The target is a GST N-terminal domain-containing protein from Gammaproteobacteria.

Target sequence: MPTTENLALYHYNACPFCAMTRQALKHFKLNVEQRDIQRHRPYRQQLVKGGGRAQVPCLRIEHDNGRVEWLYESRDIIDYLRDVSRAAA

Starting minibinder: SPRAAAEVRRLAAEVRRHYRKNPVALRILARFLREHFPGGIERATPEGVRMLRRFIEQLRLVFDND

Computed backbone of the complex, before any changes:
């Protein structure tokens, strides 16, 4: 099984691109922590401080070297998640 | 705008036809239309058309490669 412990998806329920990204998680069979920025204020603060803006969906990636990447484009997020899924196959 | 509304209707019909047997994809489309065209498709703007095209591209990325 591919590891997804280094990943977190920042989202909110009504966002259509977030819904698309959440469906990609299901489709690719990935268990990624989902951080709802409308239900939990600290997640929104993390997103703004770390990523630079409150835009969602955003994938937080903690790399092996400790570097944190904030990936904002839903197209790029879905491609990344597909690559993670395929690396586990 | 009437031109934008016509394009949204055309694109939505194409998506519904393509995914006619995929209720998950159809529900995701329905949510998008509700959120981005709350006053109805007739009030669509060129920006709304651009957003729908971007959305459709990603829908295909998720569902068409299986």
């Amino acid at each position: 099984m591919p590891t997804t412990e280094n990943l977190a998806l920042y989202h909110y329920n009504a966002c259509p691109f977030c819904a698309m990204t959440r469906q990609a998680l299901k489709h690719f069979k990935l268990n990624v922590e989902q951080r709802d920025i409308q239900r939990h204020r600290p997640y929104r603060q993390q997103l703004v401080k770390g990523g630079g803006r409150a835009q969602v969906p955003c994938l937080r990636i903690e790399h092996d070297n400790g570097r944190v990447e904030w990936l904002y484009e839903s197209r790029d997020i879905i491609d990344y998640l597909r690559d993670v899924s395929r690396a586990a196959a | 705008s009437p031109r934008a509304a016509a394009e949204v209707r055309r694109l939505a019909a194409e998506v519904r036809r393509h995914y006619r047997k995929n209720p998950v994809a159809l529900r995701i489309l329905a949510r998008f239309l509700r959120e981005h065209f709350p006053g109805g498709i007739e009030r669509a703007t060129p920006e709304g058309v651009r957003m729908l095209r971007r959305f459709i591209e990603q829908l295909r990325l998720v569902f068409d490669n299986d």

All the structures and binding effects here are inferred by computation, and none has been measured.

The first candidate combines F32W and R54Y. In the starting binder, Phe32 on helix 2 rests against the target's Pro16 and Phe17, and Arg54 on helix 3 also touches Phe17. The predicted binding outcome, compared with the start, is a loss. The variant cannot be placed on the target reliably, so there are no new contacts to read. The bulkier rings may crowd Phe17, though either could be responsible. The start remains the working design.

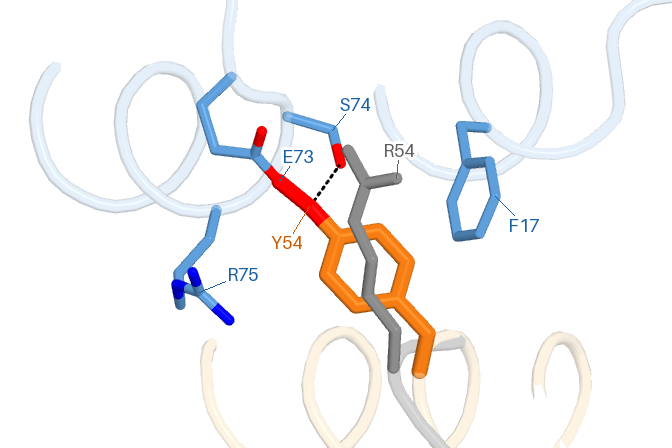
R54Y with the old side chain in gray, the new one in orange, and target residues Phe17, Glu73, Ser74 and Arg75 in blue. These views use one predicted model apiece and draw its polar contacts as dashes; the text goes by what most predictions agree on, which may be fewer bonds.

Next come E35L and Q58M. The binder's Glu35, on helix 2, touches target Pro16, while Gln58, on helix 3, lies against target Phe17, Ser74, Arg75 and Ile78 and hydrogen-bonds to Ser74. In this model, the pair appears to leave binding no better or worse, and it is not kept. Both new side chains have the same neighbors as before, but Met58 lacks the hydrogen bond. The substitutions could each be neutral, or their effects could cancel.

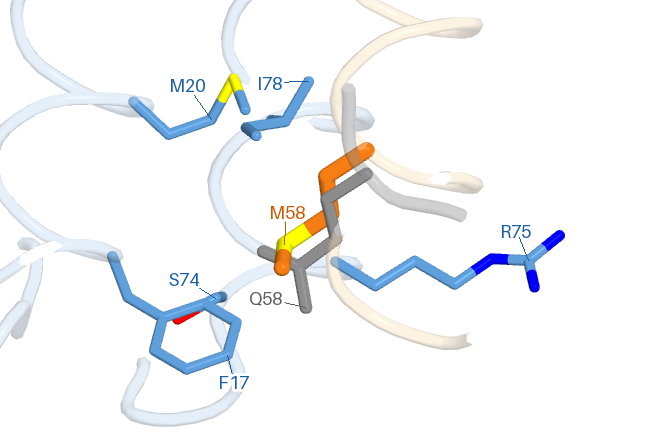
Q58M beside target Phe17, Met20, Ser74, Arg75 and Ile78.

V62Y changes a helix 3 valine that sits among the target's Met20, Ala24, His27 and Ile78. After this substitution, the binder is expected to hold on more loosely than the working design does. No dependable binding geometry emerges. A tyrosine ring is probably too big for the space that valine occupies between these target helices.

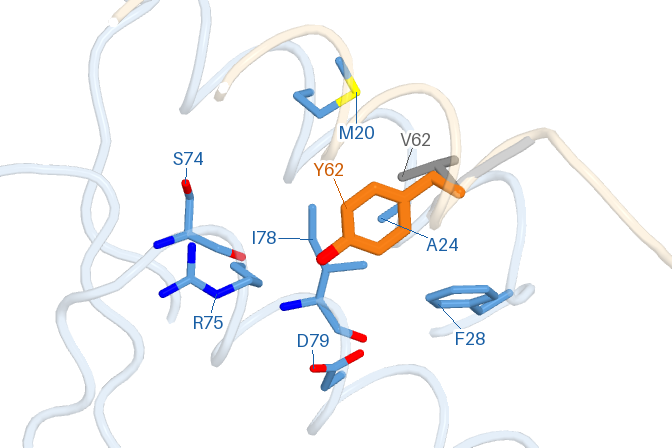
V62Y laid onto the earlier design's pose, near target Met20, Ala24, Phe28 and Ile78.

Another candidate pairs R54W with D66H. Binder Arg54 leans on target Phe17, and Asp66, in the binder's terminal loop, touches and hydrogen-bonds to target His27. Against the working design, the computed result is a loss, and the complex is too uncertain to interpret. Both candidates with an aromatic residue at position 54 have now fallen short, but each carries a second substitution that could be the cause.

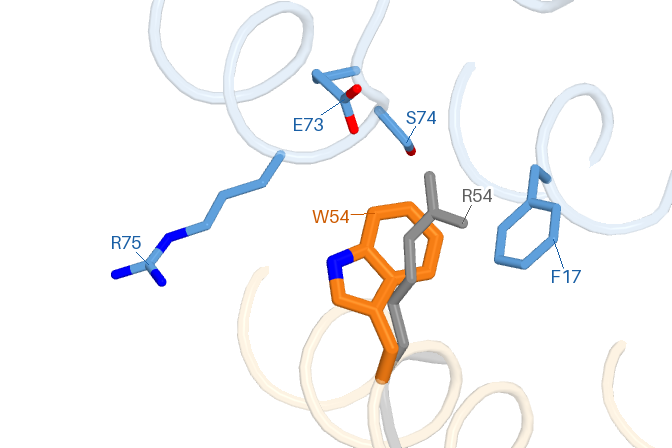
R54W with target Phe17, Glu73, Ser74 and Arg75.

N65Q lengthens a binder loop residue that only grazes target Arg82. Modelled binding appears essentially unchanged, so Asn65 stays. Gln65 does settle against Arg82, and binder Gln58 picks up a contact with target Met20. Added contacts need not add affinity, perhaps here because restraining a flexible polar side chain costs about as much as it returns.

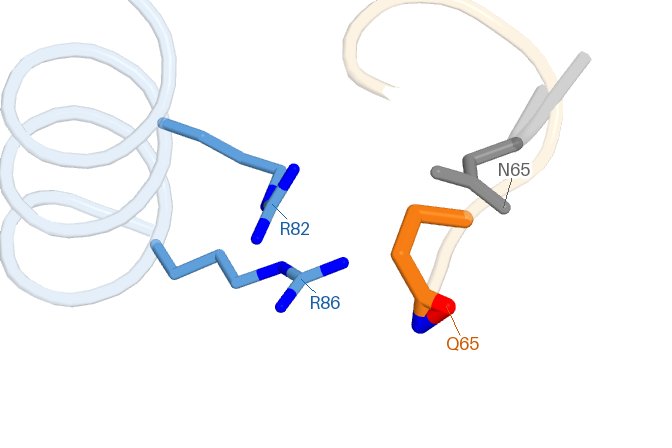
N65Q next to target Arg82 and Arg86.

R31L and L59M are tried together. On binder helix 2, Arg31 hydrogen-bonds to the backbone of target Asn13, touches Ala19 and sits close to the like charge of Arg22. On helix 3, Leu59 contacts target Met20. With both substitutions, the binder is predicted to grip far more tightly, and this becomes the working design.

Leu31 now lies against target Ala14 and Pro16, Met59 still meets Met20, and binder Val62 loses its contact with target His27. Removing a charge repulsion and covering a nonpolar patch plausibly outweighs the lost hydrogen bond. The flexible methionine may also fit Met20 better, so neither substitution can take the credit alone.

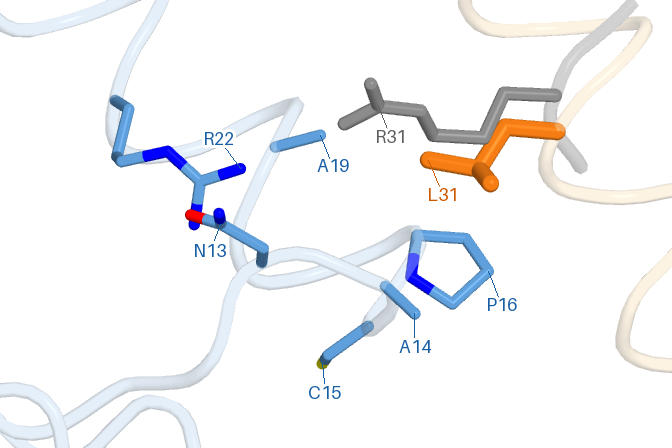
R31L among target Asn13, Ala14, Pro16, Ala19 and Arg22.

F55N puts a small amide in place of the helix 3 ring that spans target Pro16, Phe17 and Met20. Relative to the working design, the predicted outcome is a large loss. Asn55 reaches only Phe17, and the effect spreads to helix 2, where binder Ile28, Phe32 and His36 lose touch with target Gln23, Phe17 and Pro16, respectively. This suggests that Phe55 is a hydrophobic anchor that helps seat both helices.

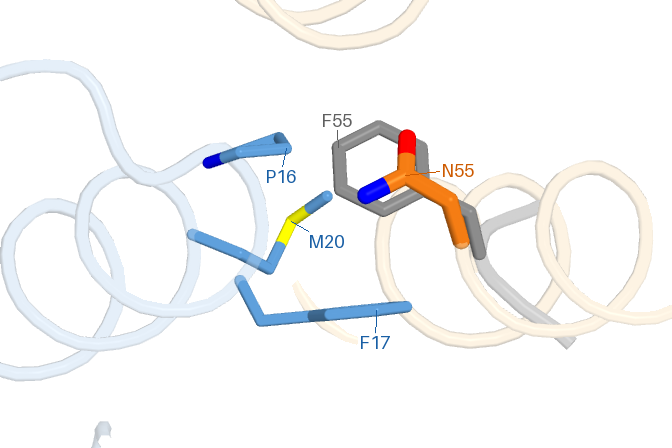
F55N facing target Pro16, Phe17 and Met20.

V62I adds one carbon to the binder's Val62, which now contacts target Met20, Gln23, Ala24 and Ile78. In the model, this leaves the binder much worse at binding. Ile62 has exactly the same partners, so the contacts do not explain the drop. Taken with the tyrosine result, it may mean that the site has very little spare room.

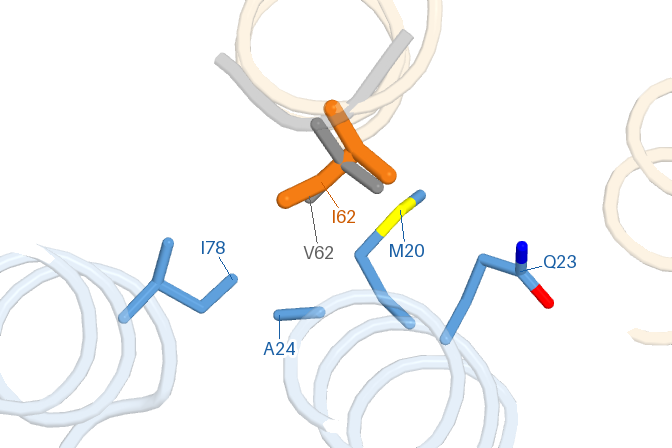
V62I surrounded by target Met20, Gln23, Ala24 and Ile78.

E35V replaces the helix 2 glutamate that rests on target Pro16. The binder is then expected to hold the target more tightly than the working design does, and Val35 is carried forward. It still touches Pro16, while binder Leu61 gains a contact with target Ile78. A nonpolar side chain probably suits the proline ring better than a carboxylate, which prefers to stay in water. Leucine showed no such benefit earlier, but the accompanying Q58M could have masked one.

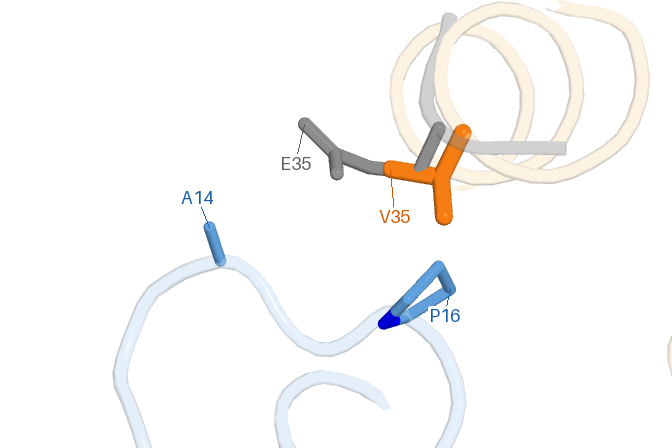
E35V alongside target Ala14 and Pro16.

V62N introduces a polar side chain of roughly similar size. At this point binder Val62 nestles against target Met20, Gln23, Ala24 and Ile78, with a backbone hydrogen bond to His27. The computed effect on binding is a heavy loss. Asn62 keeps only Met20. Binder Gln58 no longer presses against target Ser74 and Ile78, and binder His36 leaves Pro16, although binder Ile28 gains Met20. Position 62 seems to need nonpolar character as well as compactness.

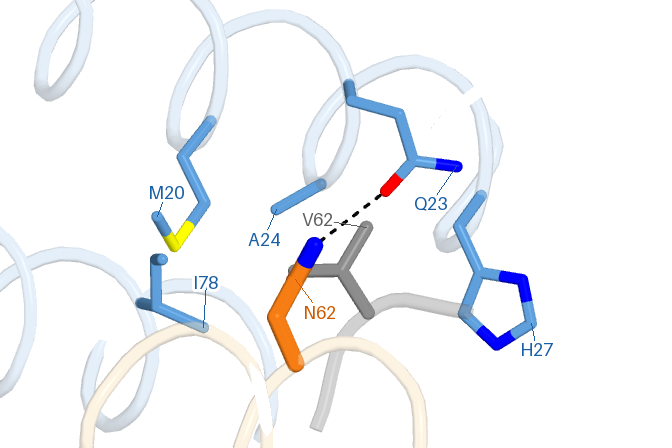
V62N with target Met20, Gln23, Ala24, His27 and Ile78.

I28L moves the branch point of a helix 2 side chain that touches only target Gln23 in the working design. In this model, the substitution appears to make the binder better at binding, and it is kept. Leu28 reaches target Ala19 and Met20 as well as Gln23, while binder Leu61 gives up target Ile78. The two residues are isomers, so shape is the likely reason: branching farther from the backbone may let leucine lie more fully against the target helix.

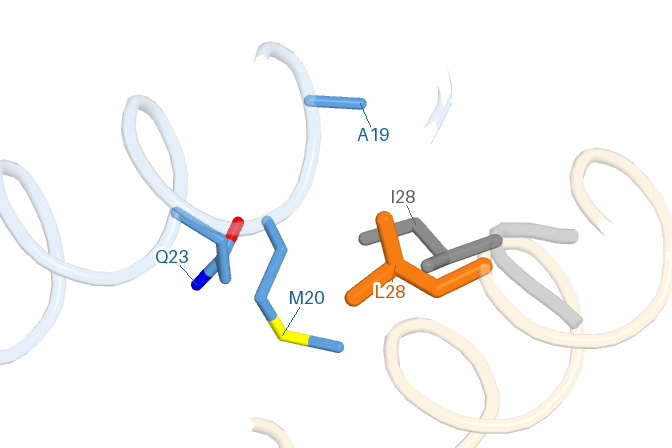
I28L opposite target Ala19, Met20 and Gln23.

F55R and F63Y both fall on binder helix 3, where Phe55 covers target Pro16, Phe17 and Met20, and Phe63 touches target Gln23. The predicted hold is far looser than that of the working design, and the model settles on no trustworthy arrangement. Burying a charge in the nonpolar patch is a likely cause and would agree with F55N, but a contribution from Tyr63 cannot be excluded.

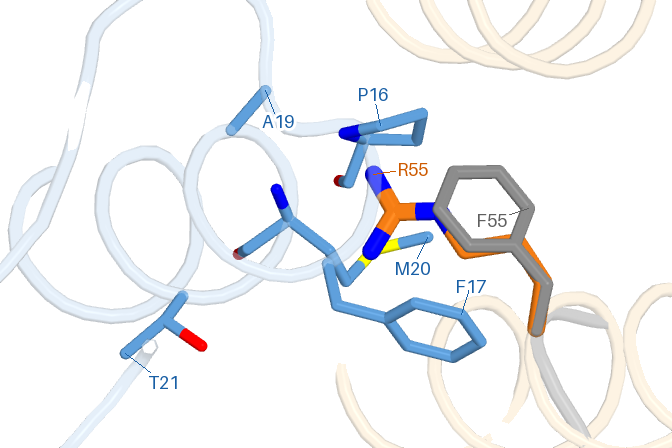
F55R overlaid on the earlier design's pose, with target Pro16, Phe17, Ala19, Met20 and Thr21.

On helix 2, L28W is combined with H36V. Binder Leu28 lies across target Ala19, Met20 and Gln23, and binder His36 touches target Pro16. Compared with the working design, the modelled outcome is a large loss. The binder's placement is again too uncertain to yield contacts. Tryptophan may be too bulky to fit against the target helix, valine may be a poor stand-in for histidine at Pro16, or both.

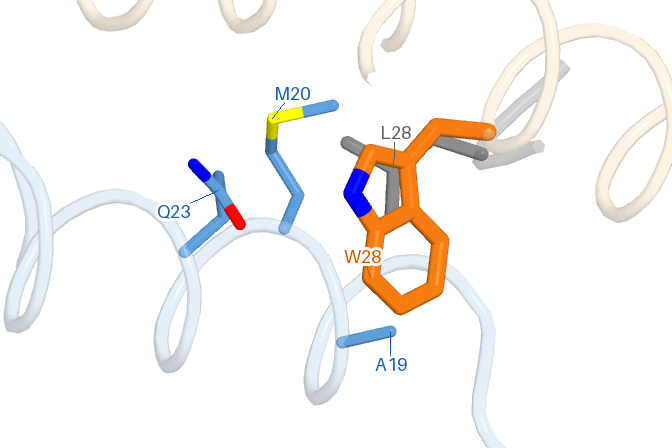
L28W near target Ala19, Met20 and Gln23.

V35M puts a longer, unbranched side chain where binder Val35 meets target Pro16. The model finds the binder neither better nor worse for it, so valine stays. Met35 makes the same contact, which fits the idea that nonpolar character matters more here than exact shape.

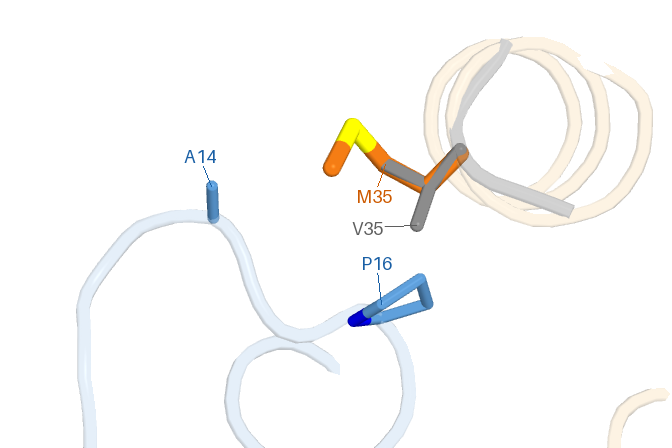
V35M beside target Ala14 and Pro16.

L61A trims a helix 3 residue that touches target Arg75 and hydrogen-bonds through its backbone to target Arg82. Afterward, the binder is expected to hold on about as tightly as the working design, which retains Leu61. Ala61 preserves the hydrogen bond but loses Arg75, and binder Val62 slips off target Gln23. The leucine side chain apparently contributes little, and a backbone bond does not require it.

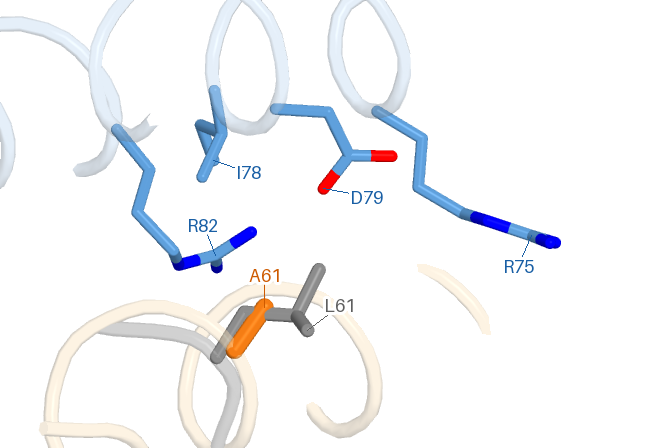
L61A with target Arg75, Ile78, Asp79 and Arg82.

Q58I replaces the binder glutamine that contacts target Phe17, Ser74, Arg75 and Ile78 and hydrogen-bonds to Ser74. The predicted outcome against the working design is a wash, and Gln58 stays. Ile58 exchanges Phe17 for target Met20 and loses the hydrogen bond. The salt bridge from binder Arg54 to target Glu73 also goes, as does the contact of binder Val62 with target Gln23. Nonpolar packing may make up for the lost polar interactions, as it might have with methionine here.

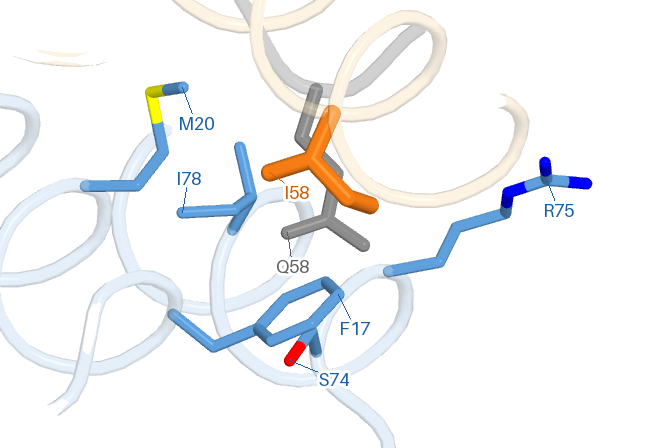
Q58I among target Phe17, Met20, Ser74, Arg75 and Ile78.

The best design overall carries I28L, R31L, E35V and L59M. It is predicted to bind far better than the start, and its interface is modelled with confidence.

Final sequence: SPRAAAEVRRLAAEVRRHYRKNPVALRLLALFLRVHFPGGIERATPEGVRMLRRFIEQMRLVFDND

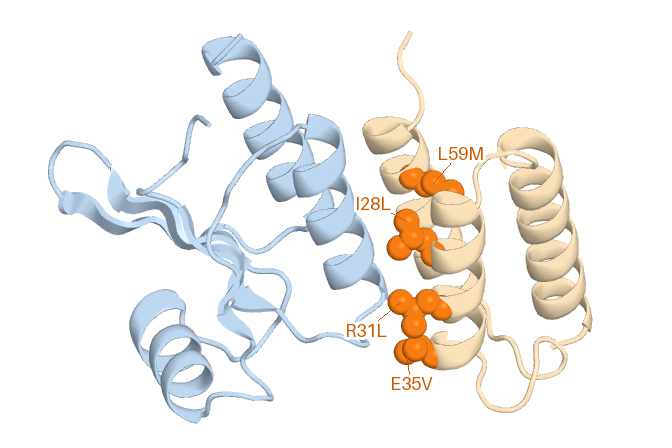
The whole final complex, with the target in pale blue, the binder in pale orange and the side chains that differ from the start as orange spheres.

The predictions favor a binder that covers the target's Pro16, Phe17, Ala19 and Met20 with well-fitted nonpolar side chains. The clearest requirements are on binder helix 3: Phe55 over Pro16, Phe17 and Met20, and a compact Val62 between target Met20, Ala24 and Ile78. On helix 2, they favor leucine at 28 and valine or methionine at 35, with Phe32 and His36 also lining target Pro16. Binder Leu31 and Met59 are supported as a pair.

Toward the edge, binder Arg54 and Glu57 form salt bridges with target Glu73 and Arg75, and binder Gln58 hydrogen-bonds to target Ser74, although positions 58, 61 and 65 tolerate the substitutions tried with little predicted effect. The things to avoid are a polar residue at 55 or 62 and anything larger than valine at 62. Less certainly, since these come from paired substitutions, the predictions also argue against a positive charge near target Arg22, tryptophan at binder positions 28 or 32, and an aromatic ring at 54.